Antibody design against a fungal chromo domain protein

A loop tryptophan, flanked by a proline-rich turn and an acidic strand, marked the site on the target, a chromo domain-containing protein from Coniochaeta ligniaria NRRL 30616. All structures and binding effects here were predicted by a model, and experiments might show otherwise.

Target: MDPPDVPPTESGCNDDVLSILDHRLDASGEANVAWFHVQTTQPTTYAWRHETDMWVDKKEMVLAYWKGFDGGRDGQLGVDPSNGPWLPARILNERPKRKKRYQIEWVGYDEDTWEPADTLALHHQHLIDQWVQRLAEQGALQQIAEEVAVQG

Starting antibody Fv: VH: DVQLVESGGGLVQPGGSRKLSCAASGFDFGDYFMHWVRQAPEKGLEWVAYIFMKRGGIYYADTVKGRFTISRDNPKNTLFLQMTSLRSEDTAMYYCARGGHYPLEKKNYMDVWGAGTTVTVSS VL: DIQLTQSPASLAVSLGQRVTISCRASESVNYLGVNQMQWYQQKPGQPPKLLIYAASNLESGVPARFSGSGSGTDFSLNIHPVEEDDIAMYFCQQTRKIPKTFGGGTKLEIK

Modelled complex:
Amino acid sequence: MDPPDVPPTESGCNDDVLSILDHRLDASGEANVAWFHVQTTQPTTYAWRHETDMWVDKKEMVLAYWKGFDGGRDGQLGVDPSNGPWLPARILNERPKRKKRYQIEWVGYDEDTWEPADTLALHHQHLIDQWVQRLAEQGALQQIAEEVAVQG
Amino acid sequence: DVQLVESGGGLVQPGGSRKLSCAASGFDFGDYFMHWVRQAPEKGLEWVAYIFMKRGGIYYADTVKGRFTISRDNPKNTLFLQMTSLRSEDTAMYYCARGGHYPLEKKNYMDVWGAGTTVTVSS
Amino acid sequence: DIQLTQSPASLAVSLGQRVTISCRASESVNYLGVNQMQWYQQKPGQPPKLLIYAASNLESGVPARFSGSGSGTDFSLNIHPVEEDDIAMYFCQQTRKIPKTFGGGTKLEIK
Repeated sequence: MDPPDVPPTESGCNDDVLSILDHRLDASGEANVAWFHVQTTQPTTYAWRHETDMWVDKKEMVLAYWKGFDGGRDGQLGVDPSNGPWLPARILNERPKRKKRYQIEWVGYDEDTWEPADTLALHHQHLIDQWVQRLAEQGALQQIAEEVAVQG
Repeated sequence: DVQLVESGGGLVQPGGSRKLSCAASGFDFGDYFMHWVRQAPEKGLEWVAYIFMKRGGIYYADTVKGRFTISRDNPKNTLFLQMTSLRSEDTAMYYCARGGHYPLEKKNYMDVWGAGTTVTVSS
Repeated sequence: DIQLTQSPASLAVSLGQRVTISCRASESVNYLGVNQMQWYQQKPGQPPKLLIYAASNLESGVPARFSGSGSGTDFSLNIHPVEEDDIAMYFCQQTRKIPKTFGGGTKLEIK
């Protein structure tokens, strides 16, 4: 059975995924990624889930799946990491230096890298926007906690 | 100053083993692709292997695959090449070279090279 | 494997002349709009030194008398005017595919 052309926008969260059975290459974007053929639970069904969706909440399962192959993810998806592009997943941190850098998590890999902000902004401004949003949410939660402590 | 210094070469018998080291300084070593390239006496250059991530992002030339292992120790700014089952055709000057440093840029070139270390495989 | 054929294998020229070194790849080295071809200079007893990256970009600190051109499978390194300091071997390298192969080299001498 072949994966869908477009991921369903209303597929549930991946809490129902029991295991990854197989994969197919998705070379339609700027980086090679996988469609995973998965077994679900309650009810038991079989579905295709995109690696980018699975990476959100099933990183350990994705990493374990790739470790089962000789040559890993790169071998299976035909990736030469020296040629890029890899697919960035999200920003993990920033480094306060004269030239700002972001710590980048990469879809399908267990290692992260520090990337110049200007380079990331050229093609992945949405990740920067998401990072700024997460900082704002963290700041708001911290302010609420500090206000509760002072009043308490 | 950006600098790469190889060591660990020498004379070795066929079938033997040798581990080369490359000490790096003057840059954020862990952020860069690192390469080994060799040059047999009075011959051209042969790419051997590269490494970017620790144990991930490792590739070899077919001529050395299964016999050589590239690795790195990022806290110590050191690149390694473990060579086993050495053959006379492995006799060469071995260079380490700095490559690109992130997959967002298409910088697949070697801008800094060490002076090299010689491995001689002879009975 | 992508094979690179350099020509000529060697040449001798007078100071001030123009040198053109050719590198032909067995298949295109263009990847995502970038020609993955480099040129290196190797002087006697020294490691290689990067001159040109991505076919035509001059590396910082390299004299402007060096230039690179070409695309796809056919590439050239140009030196004009040739100076005594240019006595060296010159190698092209593709980085489009593993293994990251080098050309056979071109030896430049001064008459």

Numbering is sequential along each chain. Antibody residues are labelled heavy-chain or light-chain; unlabelled residues are the target's. Each trial began from the best design so far, the parent sequence.

1. Heavy-chain D28->N, F33->M and N108->F changed residues that respectively grazed R95, lay against P81 and S82, and hydrogen-bonded to S82 and N83. The variant ranked lower. It could not be placed reliably, so lost hydrogen bonds were only a possible cause.

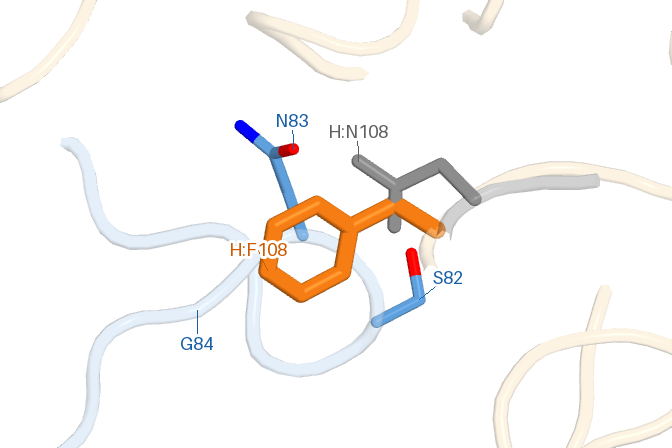
Heavy-chain N108->F near target S82 and N83, with the old side chain gray, the new orange and the target blue. Here and below, any dashes link polar atoms that lie close in one sampled model; the description keeps to bonds found in a majority of the models.

2. Heavy-chain H101->F and Y102->N replaced a histidine without a steady partner and a tyrosine resting on E115 and P116. Predicted affinity rose, making this the parent sequence. In a shifted pose, phenylalanine met S82 and W86 while asparagine hydrogen-bonded to the W114 backbone. Covering the tryptophan with a nonpolar ring plausibly helped.

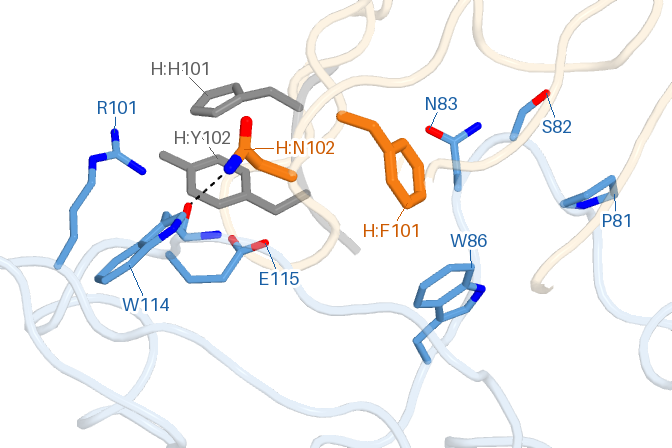
Heavy-chain H101->F and Y102->N with target S82, W86, W114 and E115.

3. Heavy-chain F101->H and N102->R altered those same contacts with S82, W86 and W114. The modelled interaction got weaker. Histidine again lacked a partner, and arginine reached P116 but sat near the target's R101, probably causing repulsion.

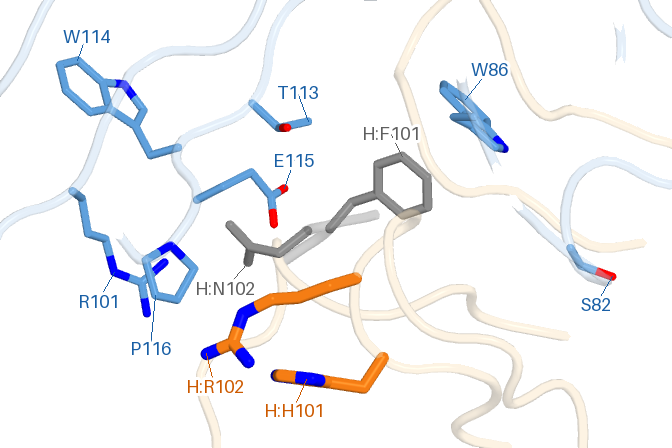
Heavy-chain F101->H and N102->R with target W86, R101 and P116.

4. Heavy-chain K54->P and E105->Q replaced residues salt-bridged to D112 and R101, respectively. Predicted affinity fell sharply. No trustworthy pose emerged, though neither neutral replacement could have kept its salt bridge.

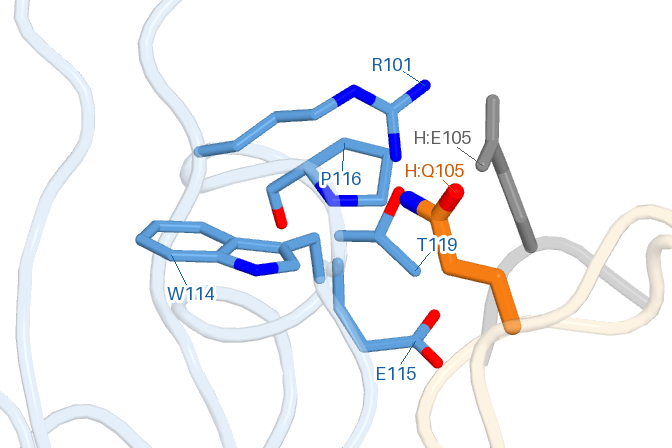
Heavy-chain E105->Q, overlaid on the parent's pose, near target R101 and E115.

5. Heavy-chain L104->M changed a leucine touching W106, E115 and L120, while light-chain Q36->S and K100->Y changed residues brushing N83 and S82. The result was inferior by the score. Methionine added P88 and T119, and tyrosine settled against S82, so the contacts did not explain the loss.

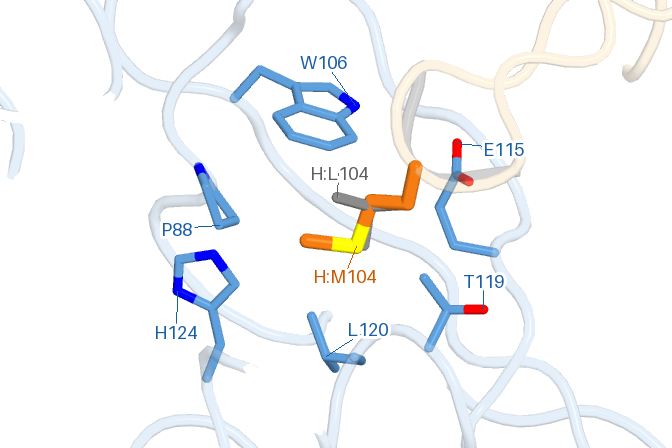
Heavy-chain L104->M among target P88, W106, T119 and L120.

6. Heavy-chain K54->R and G56->H replaced residues whose backbones bonded to E111, the lysine also pairing with D112. The ranking was essentially unchanged, and the parent sequence stayed. Those bonds survived a pose shift, suggesting that arginine could stand in for lysine.

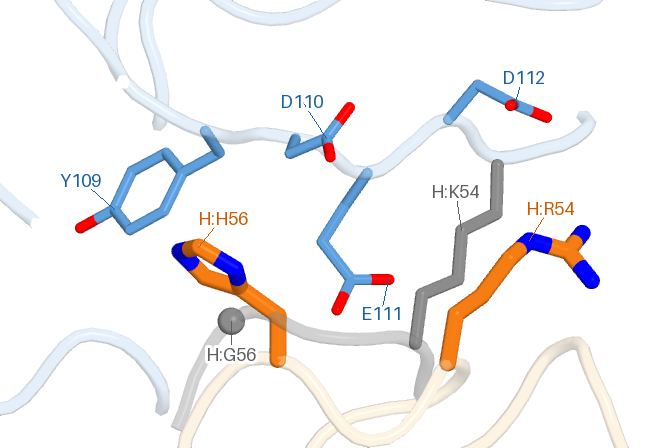
Heavy-chain K54->R and G56->H near target E111 and D112, with the parent overlaid on the new pose.

7. Heavy-chain Y59->W and N108->A exchanged a tyrosine contacting D74 and P81 and an asparagine bonded to the S82 backbone. This ranked higher and became the parent sequence. Tryptophan lay against D74 and G75, and alanine against N83. The pose moved, bringing heavy-chain F33 onto S82 and W86, so the benefit may have been indirect.

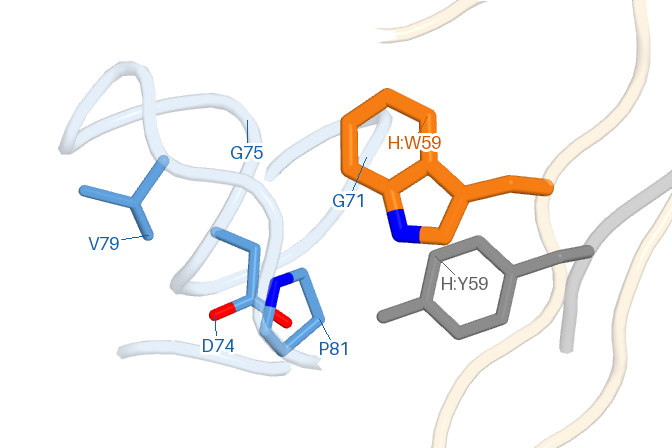
Heavy-chain Y59->W beside target D74, G75 and P81.

8. Heavy-chain G56->Y and P103->V changed a glycine bonded to E111 and a proline nestled against W86, W106 and E115. Predicted affinity was far lower, with no dependable pose. Disturbed packing on the tryptophans was one possibility, and crowding by tyrosine another.

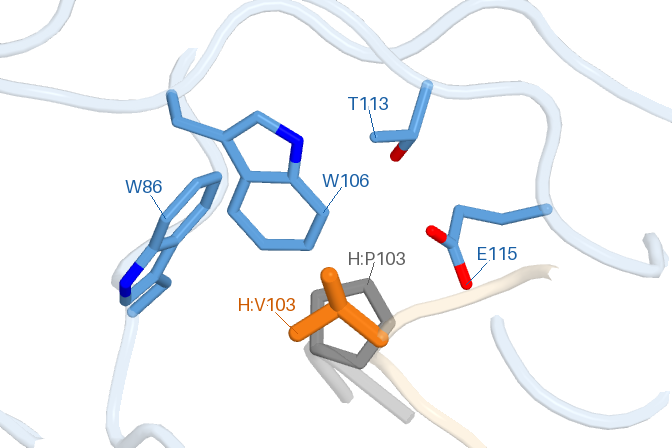
Heavy-chain P103->V with target W86 and W106.

9. Heavy-chain W59->Y and light-chain L32->K replaced a tryptophan on D74 and G75 and a leucine on E30. The modelled interaction got stronger, and both swaps were kept. Tyrosine touched G71 and P81, while lysine hydrogen-bonded to N32 and the A27 and G29 backbones. That polar patch probably suited an amine better than a hydrocarbon.

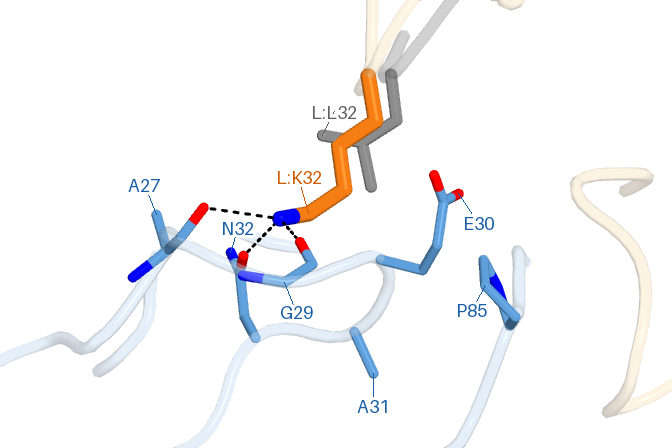
Light-chain L32->K near target A27, G29, E30 and N32.

10. Heavy-chain F33->Y and P103->V altered the ring on S82 and W86 and the proline against both tryptophans. The variant ranked far lower. Tyrosine bonded to the P81 backbone. Valine still touched W86 and W106, but its backbone bonded to E115 instead of W86, hinting that proline's shape mattered beyond its greasiness.

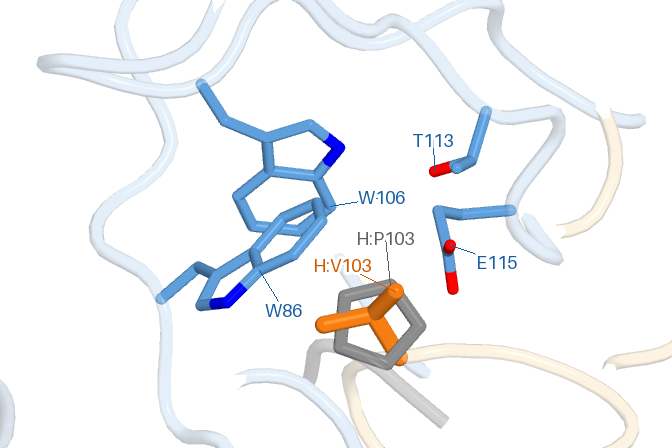
Heavy-chain P103->V among target W86, W106 and E115.

11. Heavy-chain G100->K and F101->H replaced a glycine with no lasting contact and the ring spanning S82, N83, G84 and W86. Predicted affinity fell. Lysine found no partner, while histidine bonded to the S82 and G84 backbones. Those bonds perhaps failed to repay the cost of taking a polar ring out of water.

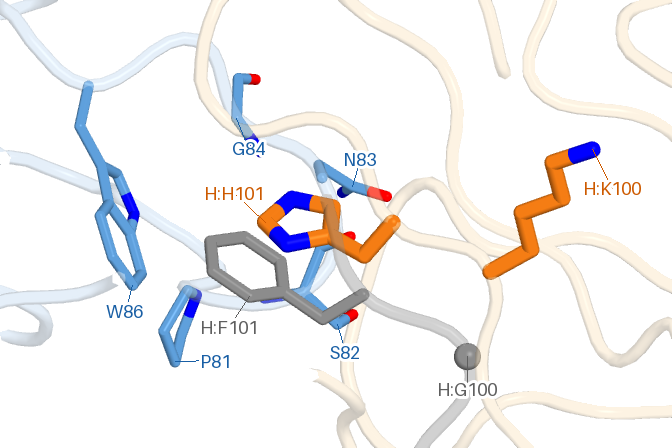
Heavy-chain G100->K and F101->H with target S82, G84 and W86.

12. Heavy-chain F52->Y and A108->G changed a ring contacting P81, W86, Y109 and E111 and a methyl on N83. This was far inferior by the score. Tyrosine touched W86 and T113, glycine only skimmed S82, and salt bridges to D110 and D112 disappeared. The added hydroxyl may have displaced CDR-H2.

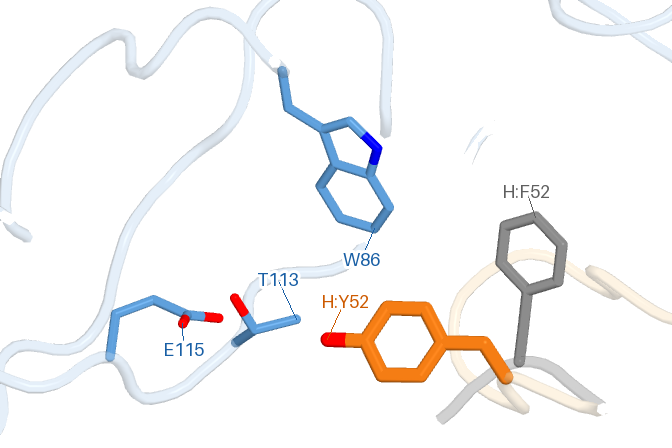
Heavy-chain F52->Y near target W86 and T113, with the parent overlaid on the new pose.

13. Heavy-chain F52->Y, at that same ring, was paired with heavy-chain L104->P, at the leucine on W106, E115, T119 and L120. The modelled interaction got much weaker. Without a credible pose the cause stayed uncertain, although proline could have distorted CDR-H3.

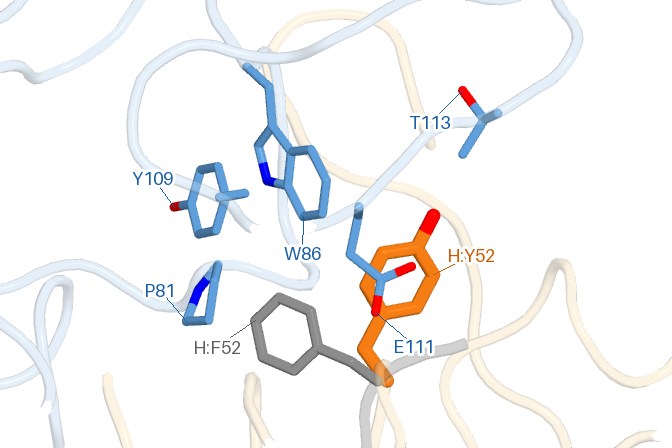
Heavy-chain F52->Y, overlaid on the parent's pose, among target P81, W86, Y109 and E111.

14. Heavy-chain G100->V, N102->T and A108->N replaced the unengaged glycine, an asparagine now just grazing E115, and the alanine on N83. Superior by the score, this became the parent sequence. The pose shifted, threonine leaned on E115, and asparagine hydrogen-bonded to S82. Valine made no steady contact, so any contribution probably came through loop shape.

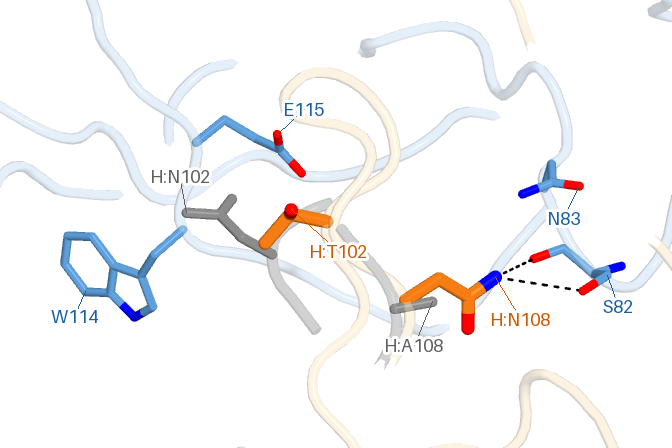
Heavy-chain A108->N and N102->T near target S82 and E115, with the previous parent overlaid on the new pose.

15. Heavy-chain F52->L and T102->D changed the ring on W86 and E111 and the threonine on E115. Predicted affinity fell steeply. Leucine kept both neighbours but offered no aromatic face, and aspartate put negative charge beside E115. Either could have hurt.

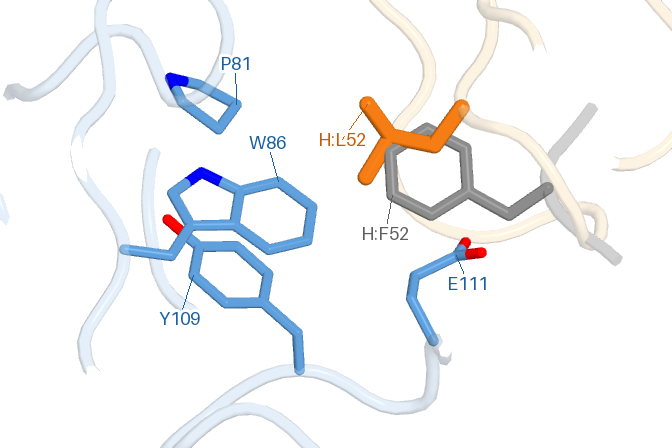
Heavy-chain F52->L with target W86 and E111.

16. Heavy-chain F33->V and P103->K replaced a ring now only brushing W86 and E111 and the proline on W86, W106 and T113. The design ranked much lower. Valine had no stable contact, while lysine kept proline's neighbours and paired with E111. Heavy-chain F52 left W86, suggesting that the salt bridge came at the expense of nearby packing.

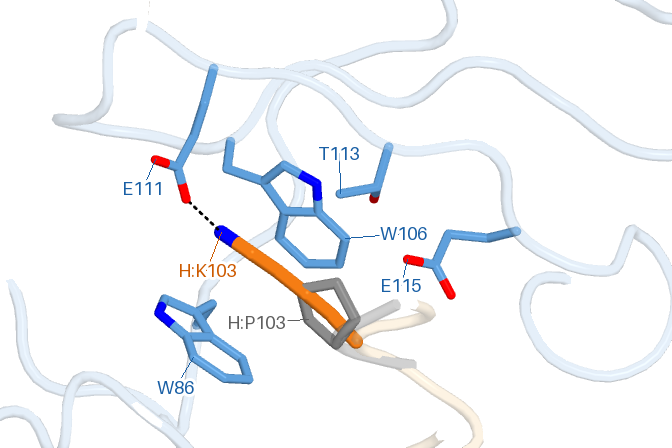
Heavy-chain P103->K among target W86, W106 and E111.

17. Heavy-chain E105->Y changed the glutamate engaging R101, E115 and P116, and light-chain K97->N a lysine at the fringe of S82 and N83. Predicted affinity was much lower. In a shifted pose, tyrosine rested on T119 and asparagine scarcely reached D80. Losing the R101 salt bridge was the likeliest cause.

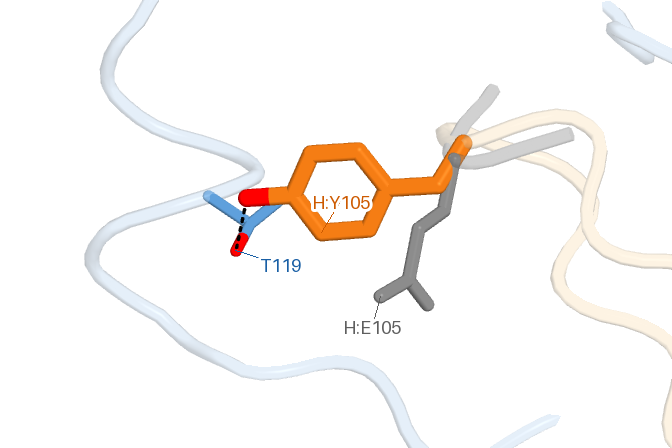
Heavy-chain E105->Y near target T119, with the parent overlaid on the new pose.

The best design came from trial 14 and ranked far higher than the start, with a confidently predicted interface. It carried heavy-chain G100->V, H101->F and Y102->T and light-chain L32->K; heavy-chain Y59 and N108 had changed and returned.

Final design: VH: DVQLVESGGGLVQPGGSRKLSCAASGFDFGDYFMHWVRQAPEKGLEWVAYIFMKRGGIYYADTVKGRFTISRDNPKNTLFLQMTSLRSEDTAMYYCARGVFTPLEKKNYMDVWGAGTTVTVSS VL: DIQLTQSPASLAVSLGQRVTISCRASESVNYKGVNQMQWYQQKPGQPPKLLIYAASNLESGVPARFSGSGSGTDFSLNIHPVEEDDIAMYFCQQTRKIPKTFGGGTKLEIK

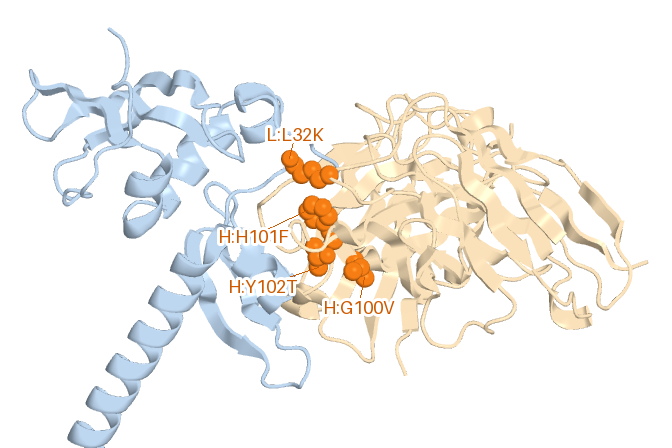
The final complex, with the target pale blue, the antibody pale orange and side chains differing from the start as orange spheres.

Because swaps always came in groups, the preferences at single positions remained inferences. The predictions favored nonpolar cover for the target's W86 and W106: phenylalanine at heavy-chain 52 and 101, proline at heavy-chain 103 and leucine at heavy-chain 104. Around that core they favored complementary charges, with heavy-chain K54 (or arginine) facing D112, heavy-chain R55 facing E60 and D110, and heavy-chain E105 facing R101. A small, neutral polar residue suited heavy-chain 102, and asparagine or alanine suited heavy-chain 108. Light-chain K32 was retained, though it ended up against P85 without its earlier hydrogen bonds. The predictions argued against either charge at heavy-chain 102, against removing the charge at heavy-chain 105, and against even conservative swaps in the nonpolar core.